Scientist: The target is Clostridial hydrophobic W from Streptomyces, with the sequence: MAEAATEEVKVCYRAHVAGKGWMEWNCNGQFAGTVGENRAIEAMDIQVWGRGYFCADAHIRNVGWQAPYGDCVASGQVKRVGTVGQALPMEAVRITLSYGSLEGIGHVQDIGWIGPFRGDHITVGTTGQGKNLELVTLKVIG

The starting minibinder is: MMTFKEFLDLLDKSFPGIIKEYKEENGIAEDEEFDIGDLVNNFLTPEQRELFWEKFVEYVESKNEQ

Structure prediction before any mutation:
Amino acid sequence: MAEAATEEVKVCYRAHVAGKGWMEWNCNGQFAGTVGENRAIEAMDIQVWGRGYFCADAHIRNVGWQAPYGDCVASGQVKRVGTVGQALPMEAVRITLSYGSLEGIGHVQDIGWIGPFRGDHITVGTTGQGKNLELVTLKVIG
Amino acid sequence: MMTFKEFLDLLDKSFPGIIKEYKEENGIAEDEEFDIGDLVNNFLTPEQRELFWEKFVEYVESKNEQ
């Protein structure tokens, strides 16, 4: 049998941060965003491998969820959520895997570290409180 | 809720002196703020990051459950 082209299981993401622009890509438990700098995440790019298609969405200050049913993308493709260049903070990010499980922790302005959130559908952040999401860390755990 | 100070304390308990070492390597004064993401993402070894992740997740969970 030819060597199996098994897809690596991982999640990668990067944050567009107020006053900094796009920061580096981070994967599997690395930290995307900042703490102690009072800087909101405004957008995220997200990729998940090895768990089929995935969907993602952002809850944006004074807007709400951008896409209540979310656009989904194939494994390994980049899904962008949030906005760039509009100075609109994200308050939360939600991600759905077609199967498997994510674990997520966030840092929310004026609240602190929140989570862990676990499952095939997670929301990292808060809604309806006007609190900026500042940092996200994600890991595929099942 | 776990605070930012508690996060820094956990980091230093996990790897005593790691924050001071990071600051010295990067020319950051001891009382100066620093990029915790860079420390976690790039300064910790992969083994240290996995160990820290386990401690961090457990700590956050315990503080949020009360």

Colleague: Every structure and effect on binding here is a computed prediction, presumably a reasonable guess, but not a measurement.

Scientist: In the first trial, is the binder with F4E+E33G+E61F predicted to bind less or more avidly than the starting design?

Colleague: Less avidly in the prediction, so the start remains the incumbent. Binder F4 rests on target V35, while binder E61 touches target P116 and forms a salt bridge with R118. Binder E33 has no steady contact. The variant cannot be placed reliably, perhaps because it gives up both a nonpolar contact and a charge pair.

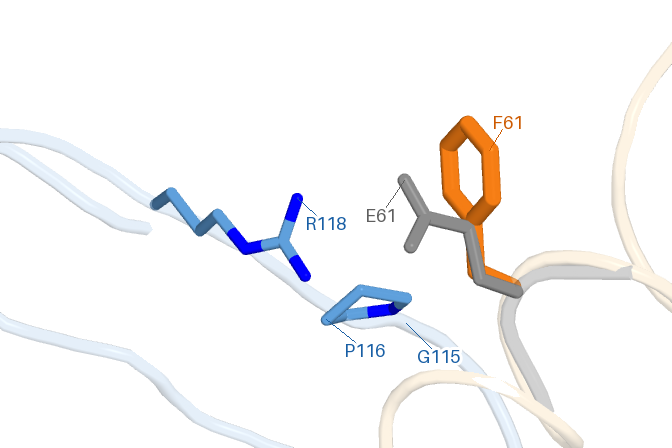
Binder E61F near target P116 and R118, with the old side chain gray, the new one orange and target residues blue. The close-ups each come from a single predicted structure, whose polar contacts are dashed; the text counts only contacts that most of the models share.

Scientist: Is I36W+F56I+E61I expected to be better, worse or the same for binding?

Colleague: Far worse, with no dependable pose. Binder I36 in helix 3 and F56 in helix 4 both touch target F31 and W113. Tryptophan may crowd that surface while isoleucine covers less of it, and the salt bridge from binder E61 goes too.

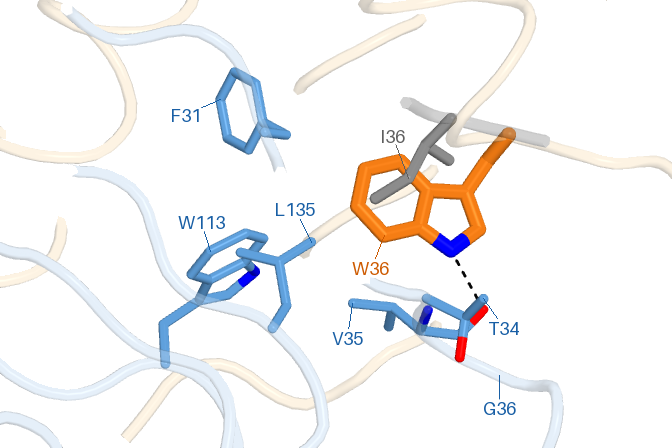
Binder I36W beside target F31, V35 and W113.

Scientist: Tell me whether F4W+F7I+N64V gains or loses predicted affinity.

Colleague: It loses affinity in the prediction. In helix 1, binder W4 adds contacts with target F31, W113 and L135 and a hydrogen bond to the V35 backbone. But binder positions 7 and 36 lose target F31, and valine cannot reproduce the hydrogen bond from binder N64 to the target G115 backbone. Those losses may outweigh the larger ring's gains.

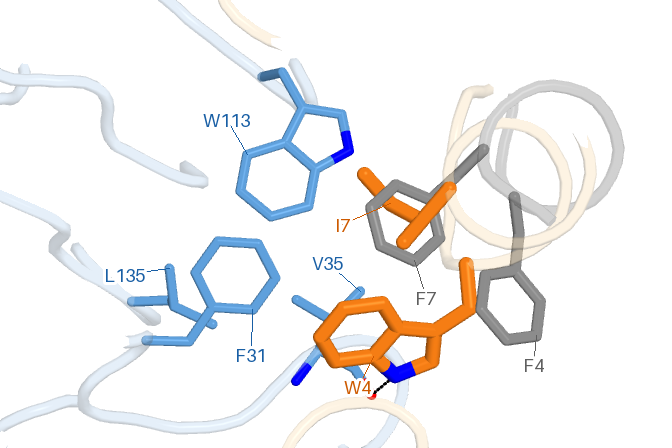
Binder F4W+F7I near target F31, V35, W113 and L135, with the old binder laid onto the new pose.

Scientist: Would F4Y+F7E+V57Y be expected to bind less well than the incumbent?

Colleague: Yes, much weaker binding is predicted. Binder F7 lies against target F31 and W113, and binder V57 against target E103 and P116. The new arrangement is uncertain, but a charge among aromatic rings or a bulky tyrosine in valine's place could each be costly.

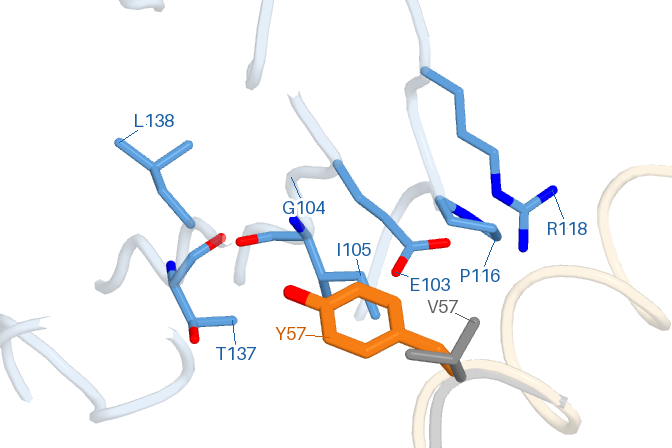
Binder V57Y near target E103, I105 and P116, with the variant laid onto the earlier pose.

Scientist: Does F7Q+E33Q+F56W bind more tightly in the prediction?

Colleague: No, predicted binding is far weaker, and no clear pose emerges. Binder F7 and F56 share target F31 and W113. Making one polar and the other larger plausibly disrupts that cluster, though their effects cannot be separated.

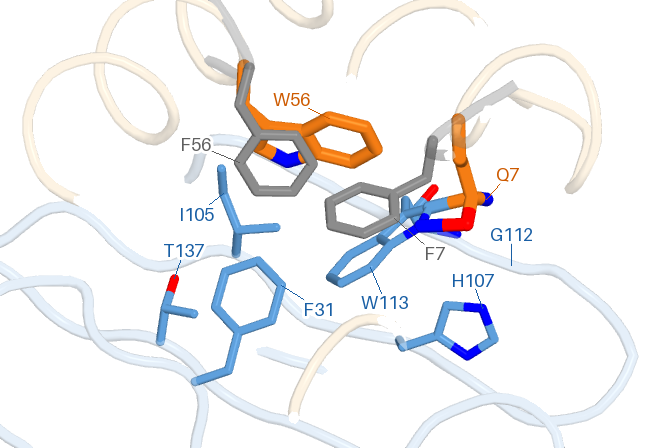
Binder F7Q+F56W with target F31, I105 and W113.

Scientist: Categorise M1A+F4Y+V57Y: is it expected to enhance affinity, reduce it or be neutral?

Colleague: It is expected to reduce it sharply. Alanine shortens binder M1, which touches target I111 and I114, and the variant has no trustworthy placement. Both trials containing F4Y+V57Y fare badly, which casts suspicion on the pair without singling out either.

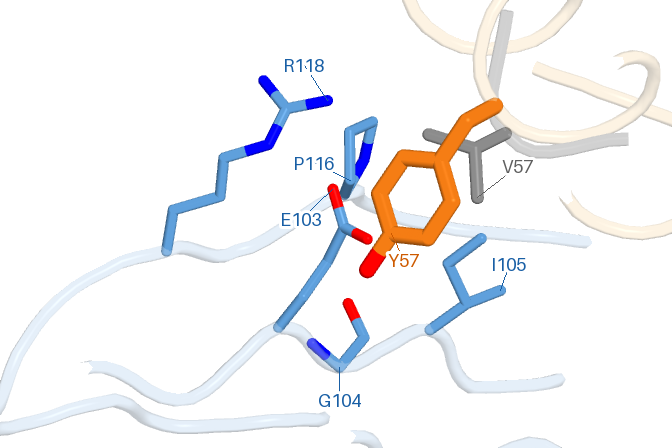
Binder V57Y near target E103, P116 and R118, with the variant overlaid on the earlier pose.

Scientist: Is I36L predicted to bind less or more avidly than the incumbent?

Colleague: Far more avidly in the prediction, and it becomes the incumbent. Binder I36 touches target F31, V35 and W113, whereas leucine keeps only F31. Binder N41 and F52 now also settle against target F31, while binder M1 and M2 lose contacts. Leucine branches farther from the backbone and generally suits helices better, so it may let the binder seat more snugly around that ring.

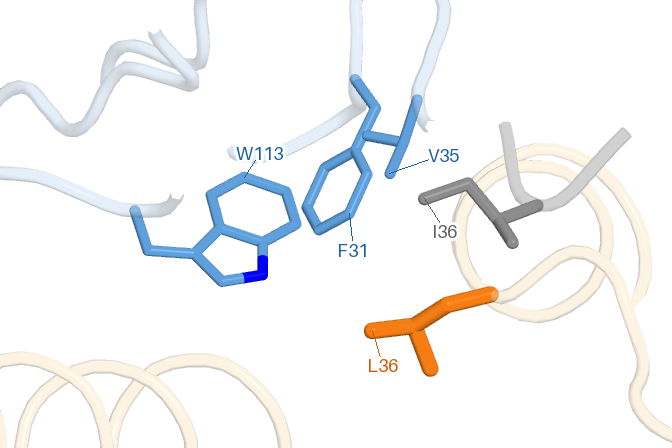
Binder I36L beside target F31, V35 and W113.

Scientist: With L36 carried forward, is G37P+R49P+V57T better, worse or the same?

Colleague: Far worse in predicted binding, without a reliable pose. Binder G37 grazes target F31, binder R49 meets target Q30, and binder V57 meets target P116. Proline lacks a backbone hydrogen-bond donor and may distort helices 3 and 4, while threonine adds polarity to a nonpolar contact.

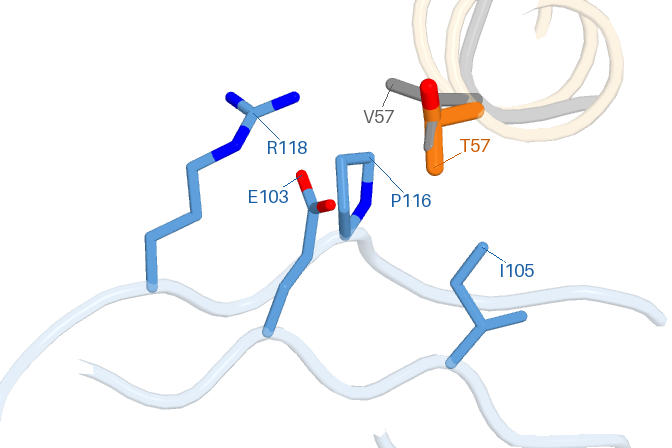
Binder V57T near target E103, I105 and P116.

Scientist: Does W53K+F56A+E61V gain or lose computed affinity?

Colleague: It is predicted to lose a great deal. Binder W53 spans target G29, E103, T137, L138 and K139, and hydrogen-bonds to E103. Binder F56 covers target F31, I105 and W113. Neither lysine nor alanine offers a broad, flat face, which may be why the variant finds no convincing position.

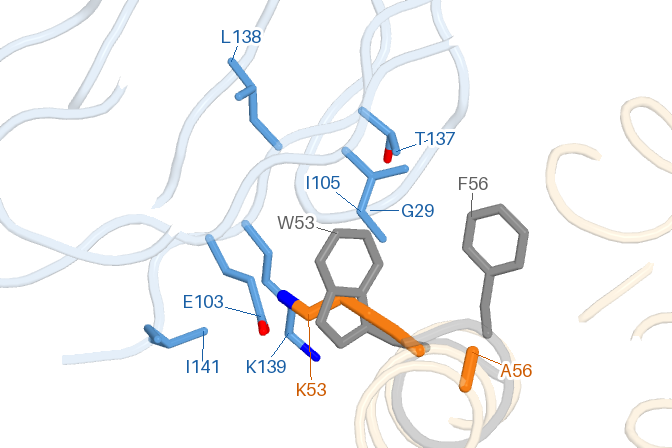
Binder W53K+F56A near target E103, I105, T137 and K139, with the variant laid onto the earlier pose.

Scientist: Would weaker binding be expected from G37K?

Colleague: No, comparable binding is predicted, and the incumbent stays. Where glycine only brushes target F31, lysine lies against it and hydrogen-bonds to the target G33 backbone. The cost of ordering a flexible side chain may offset those additions.

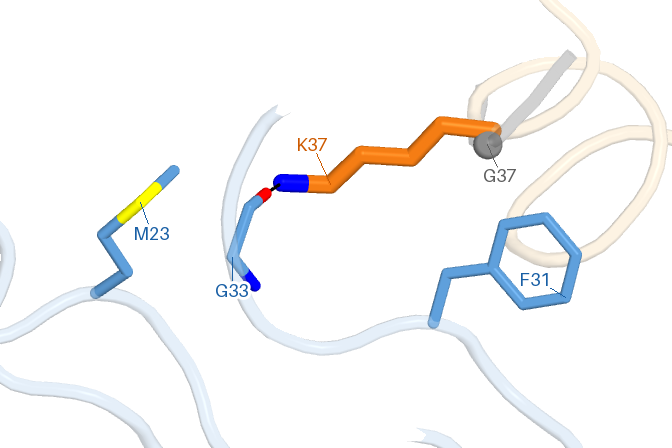
Binder G37K with target M23, F31 and G33.

Scientist: Is I18T+R49I+E50D modelled to bind more tightly?

Colleague: Yes, and all three replacements are carried forward. In helix 4, binder position 49 shifts from target Q30 to G29, and D50 preserves the salt bridge to target K139. Binder V40 takes over from N41 in packing against target Q30, while binder position 18 has no steady contact either way. Isoleucine may fit well over the target's glycine, but this trial does not isolate it.

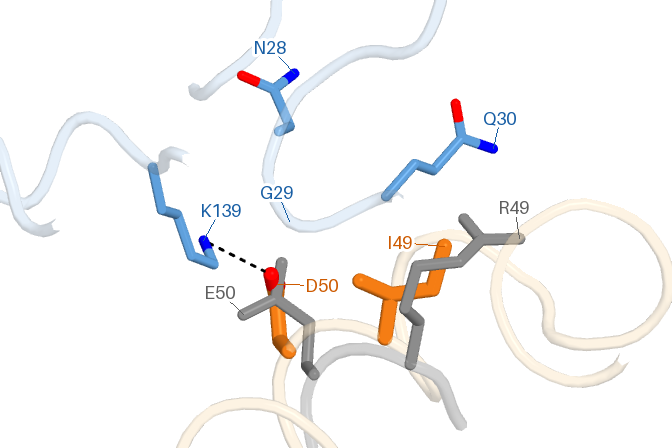
Binder R49I+E50D near target G29, Q30 and K139.

Scientist: How would you categorise the predicted effect of F52G?

Colleague: Strongly affinity-reducing in the prediction. Binder F52 leans on target F31, and glycine leaves nothing to make that contact. Binder V40 also loses target Q30, and binder W53 loses target L138. The ring probably supports the surrounding interface, and glycine may loosen helix 4 as well.

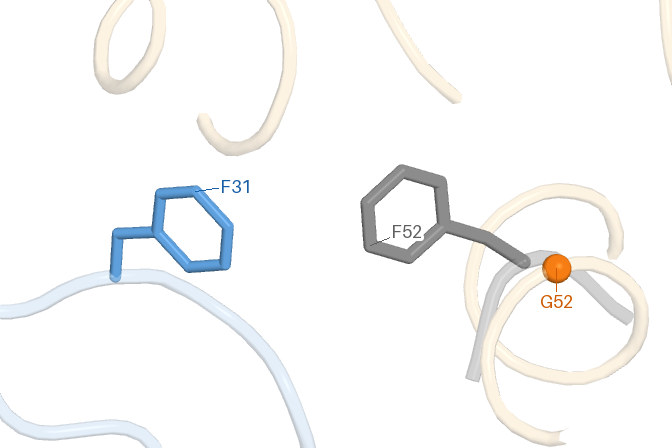
Binder F52G beside target F31.

Scientist: Is F52R expected to bind less or more avidly than the incumbent?

Colleague: Far less avidly, as modelled. Arginine still reaches target F31 and adds a hydrogen bond to the G29 backbone, but binder V40 loses target Q30 and binder V60 loses target W113. Together with glycine, this suggests that the position needs an uncharged ring, and that mere contact is insufficient.

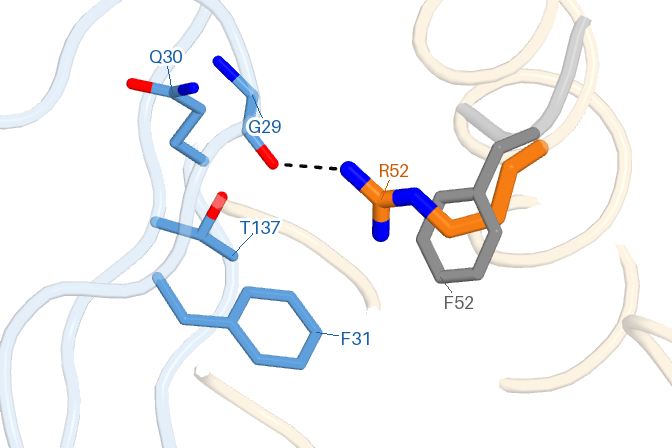
Binder F52R with target G29, Q30 and F31.

Scientist: Is N41Q+D50E+F56L better, worse or the same?

Colleague: Predicted binding is far worse, and the pose is unresolved. Binder N41 hydrogen-bonds with target Q30 and the F31 backbone, a geometry that longer glutamine may upset. Leucine removes the aromatic face of binder F56. Binder E50 pairs with target K139 in an earlier incumbent, so it seems the least likely cause.

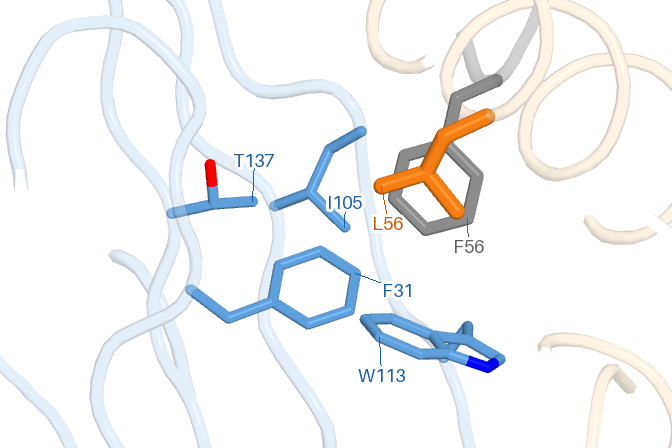
Binder F56L near target F31, I105 and W113.

Scientist: Tell me whether L36M+V60I+E61R gains or loses modelled affinity.

Colleague: Neither; predicted affinity is about unchanged, so none is kept. Binder M36 adds target W113, and binder I60 trades target I114 for P116. Binder R61 still touches target P116, but replaces the salt bridge with a positive charge near target R118. Gains and losses may cancel, or each may be small.

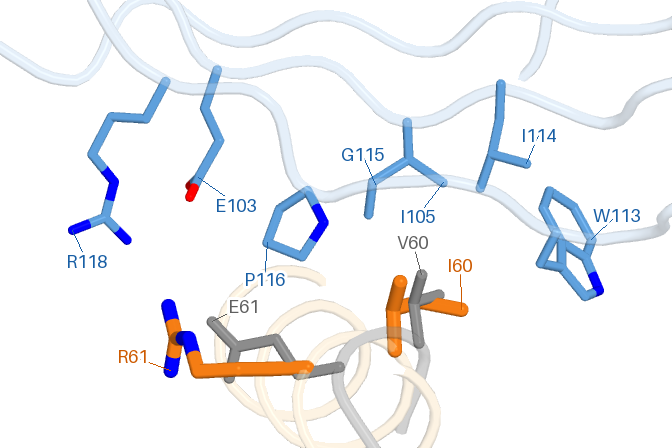
Binder V60I+E61R near target I105, W113, P116 and R118.

Scientist: Would E61R+K63L+N64Q be expected to bind less well?

Colleague: No, better binding is predicted, and this becomes the incumbent. Binder K63 has no steady contact, whereas leucine rests on target W113. Binder Q64 retains the hydrogen bond to the target G115 backbone, and binder R61 again sits near the like charge of target R118. Covering the tryptophan is a plausible benefit, though the replacements share the result.

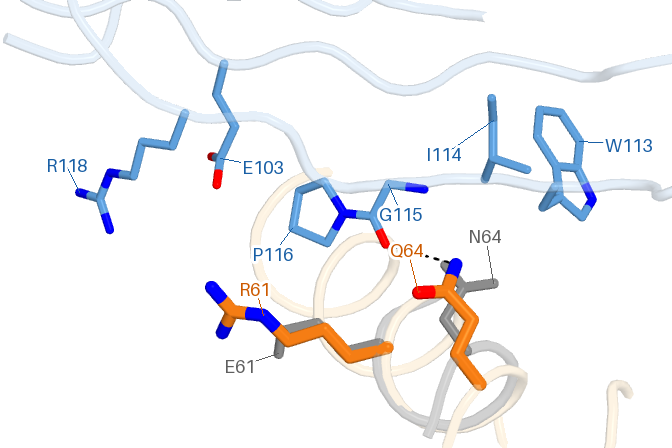
Binder E61R+N64Q near target W113, G115, P116 and R118.

Scientist: Is F52Y+F56Q+Y59R predicted to bind more tightly than that incumbent?

Colleague: No, computed binding is far weaker, with no credible pose. Binder F52 and F56 both meet target F31, and binder Y59 skims target W113. Adding a hydroxyl, an amide and a charge probably makes this face of helix 4 too polar for those rings.

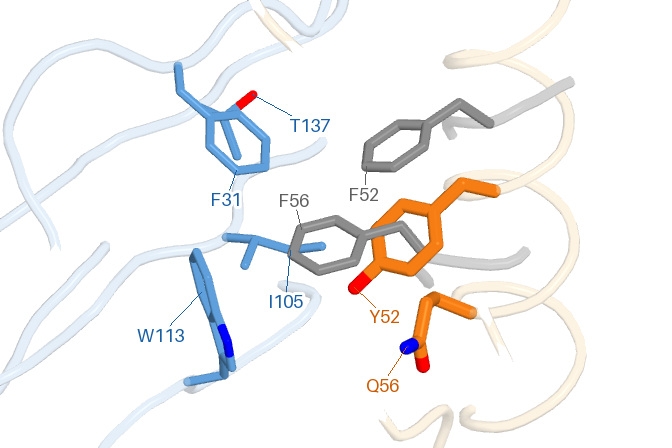
Binder F52Y+F56Q near target F31, I105 and W113, with the variant laid onto the earlier pose.

Scientist: Which design is best overall?

Colleague: The one carrying I18T+I36L+R49I+E50D+E61R+K63L+N64Q. It is predicted to bind far better than the start, with a confidently modelled interface. Its sequence is: MMTFKEFLDLLDKSFPGTIKEYKEENGIAEDEEFDLGDLVNNFLTPEQIDLFWEKFVEYVRSLQEQ

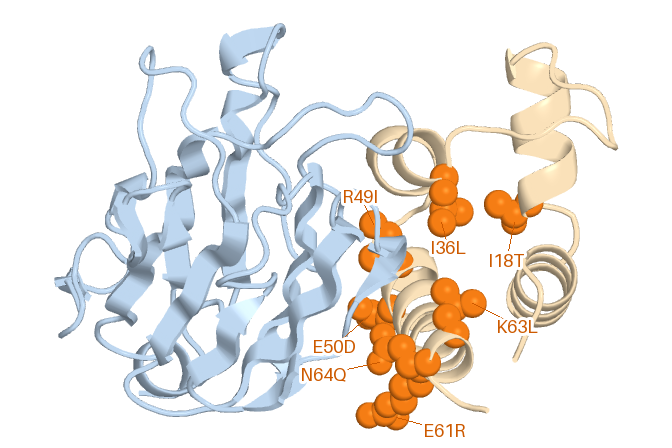
The final complex, with the target pale blue, the binder pale orange and side chains that differ from the start as orange spheres.

Scientist: What does this target want from a binder?

Colleague: The predictions favor nonpolar cover for target F31, I105 and W113, supplied by helices 3 and 4. On the binder, that means leucine at 36, phenylalanine at 52 and 56, and aliphatic side chains at 40, 60 and 63. Binder I49 and V57 extend the cover to target G29 and P116, while binder W53 provides a broad ring and a hydrogen bond to target E103.

Around that core, the favored design has amides at binder 41 and 64 to meet the target backbone, and an acid at 50 facing target K139. The salt bridge to target R118 appears dispensable. The predictions argue most directly against removing or charging binder F52. Combined replacements also suggest avoiding helix prolines, tyrosine at 57, and departures from binder W53 and F56.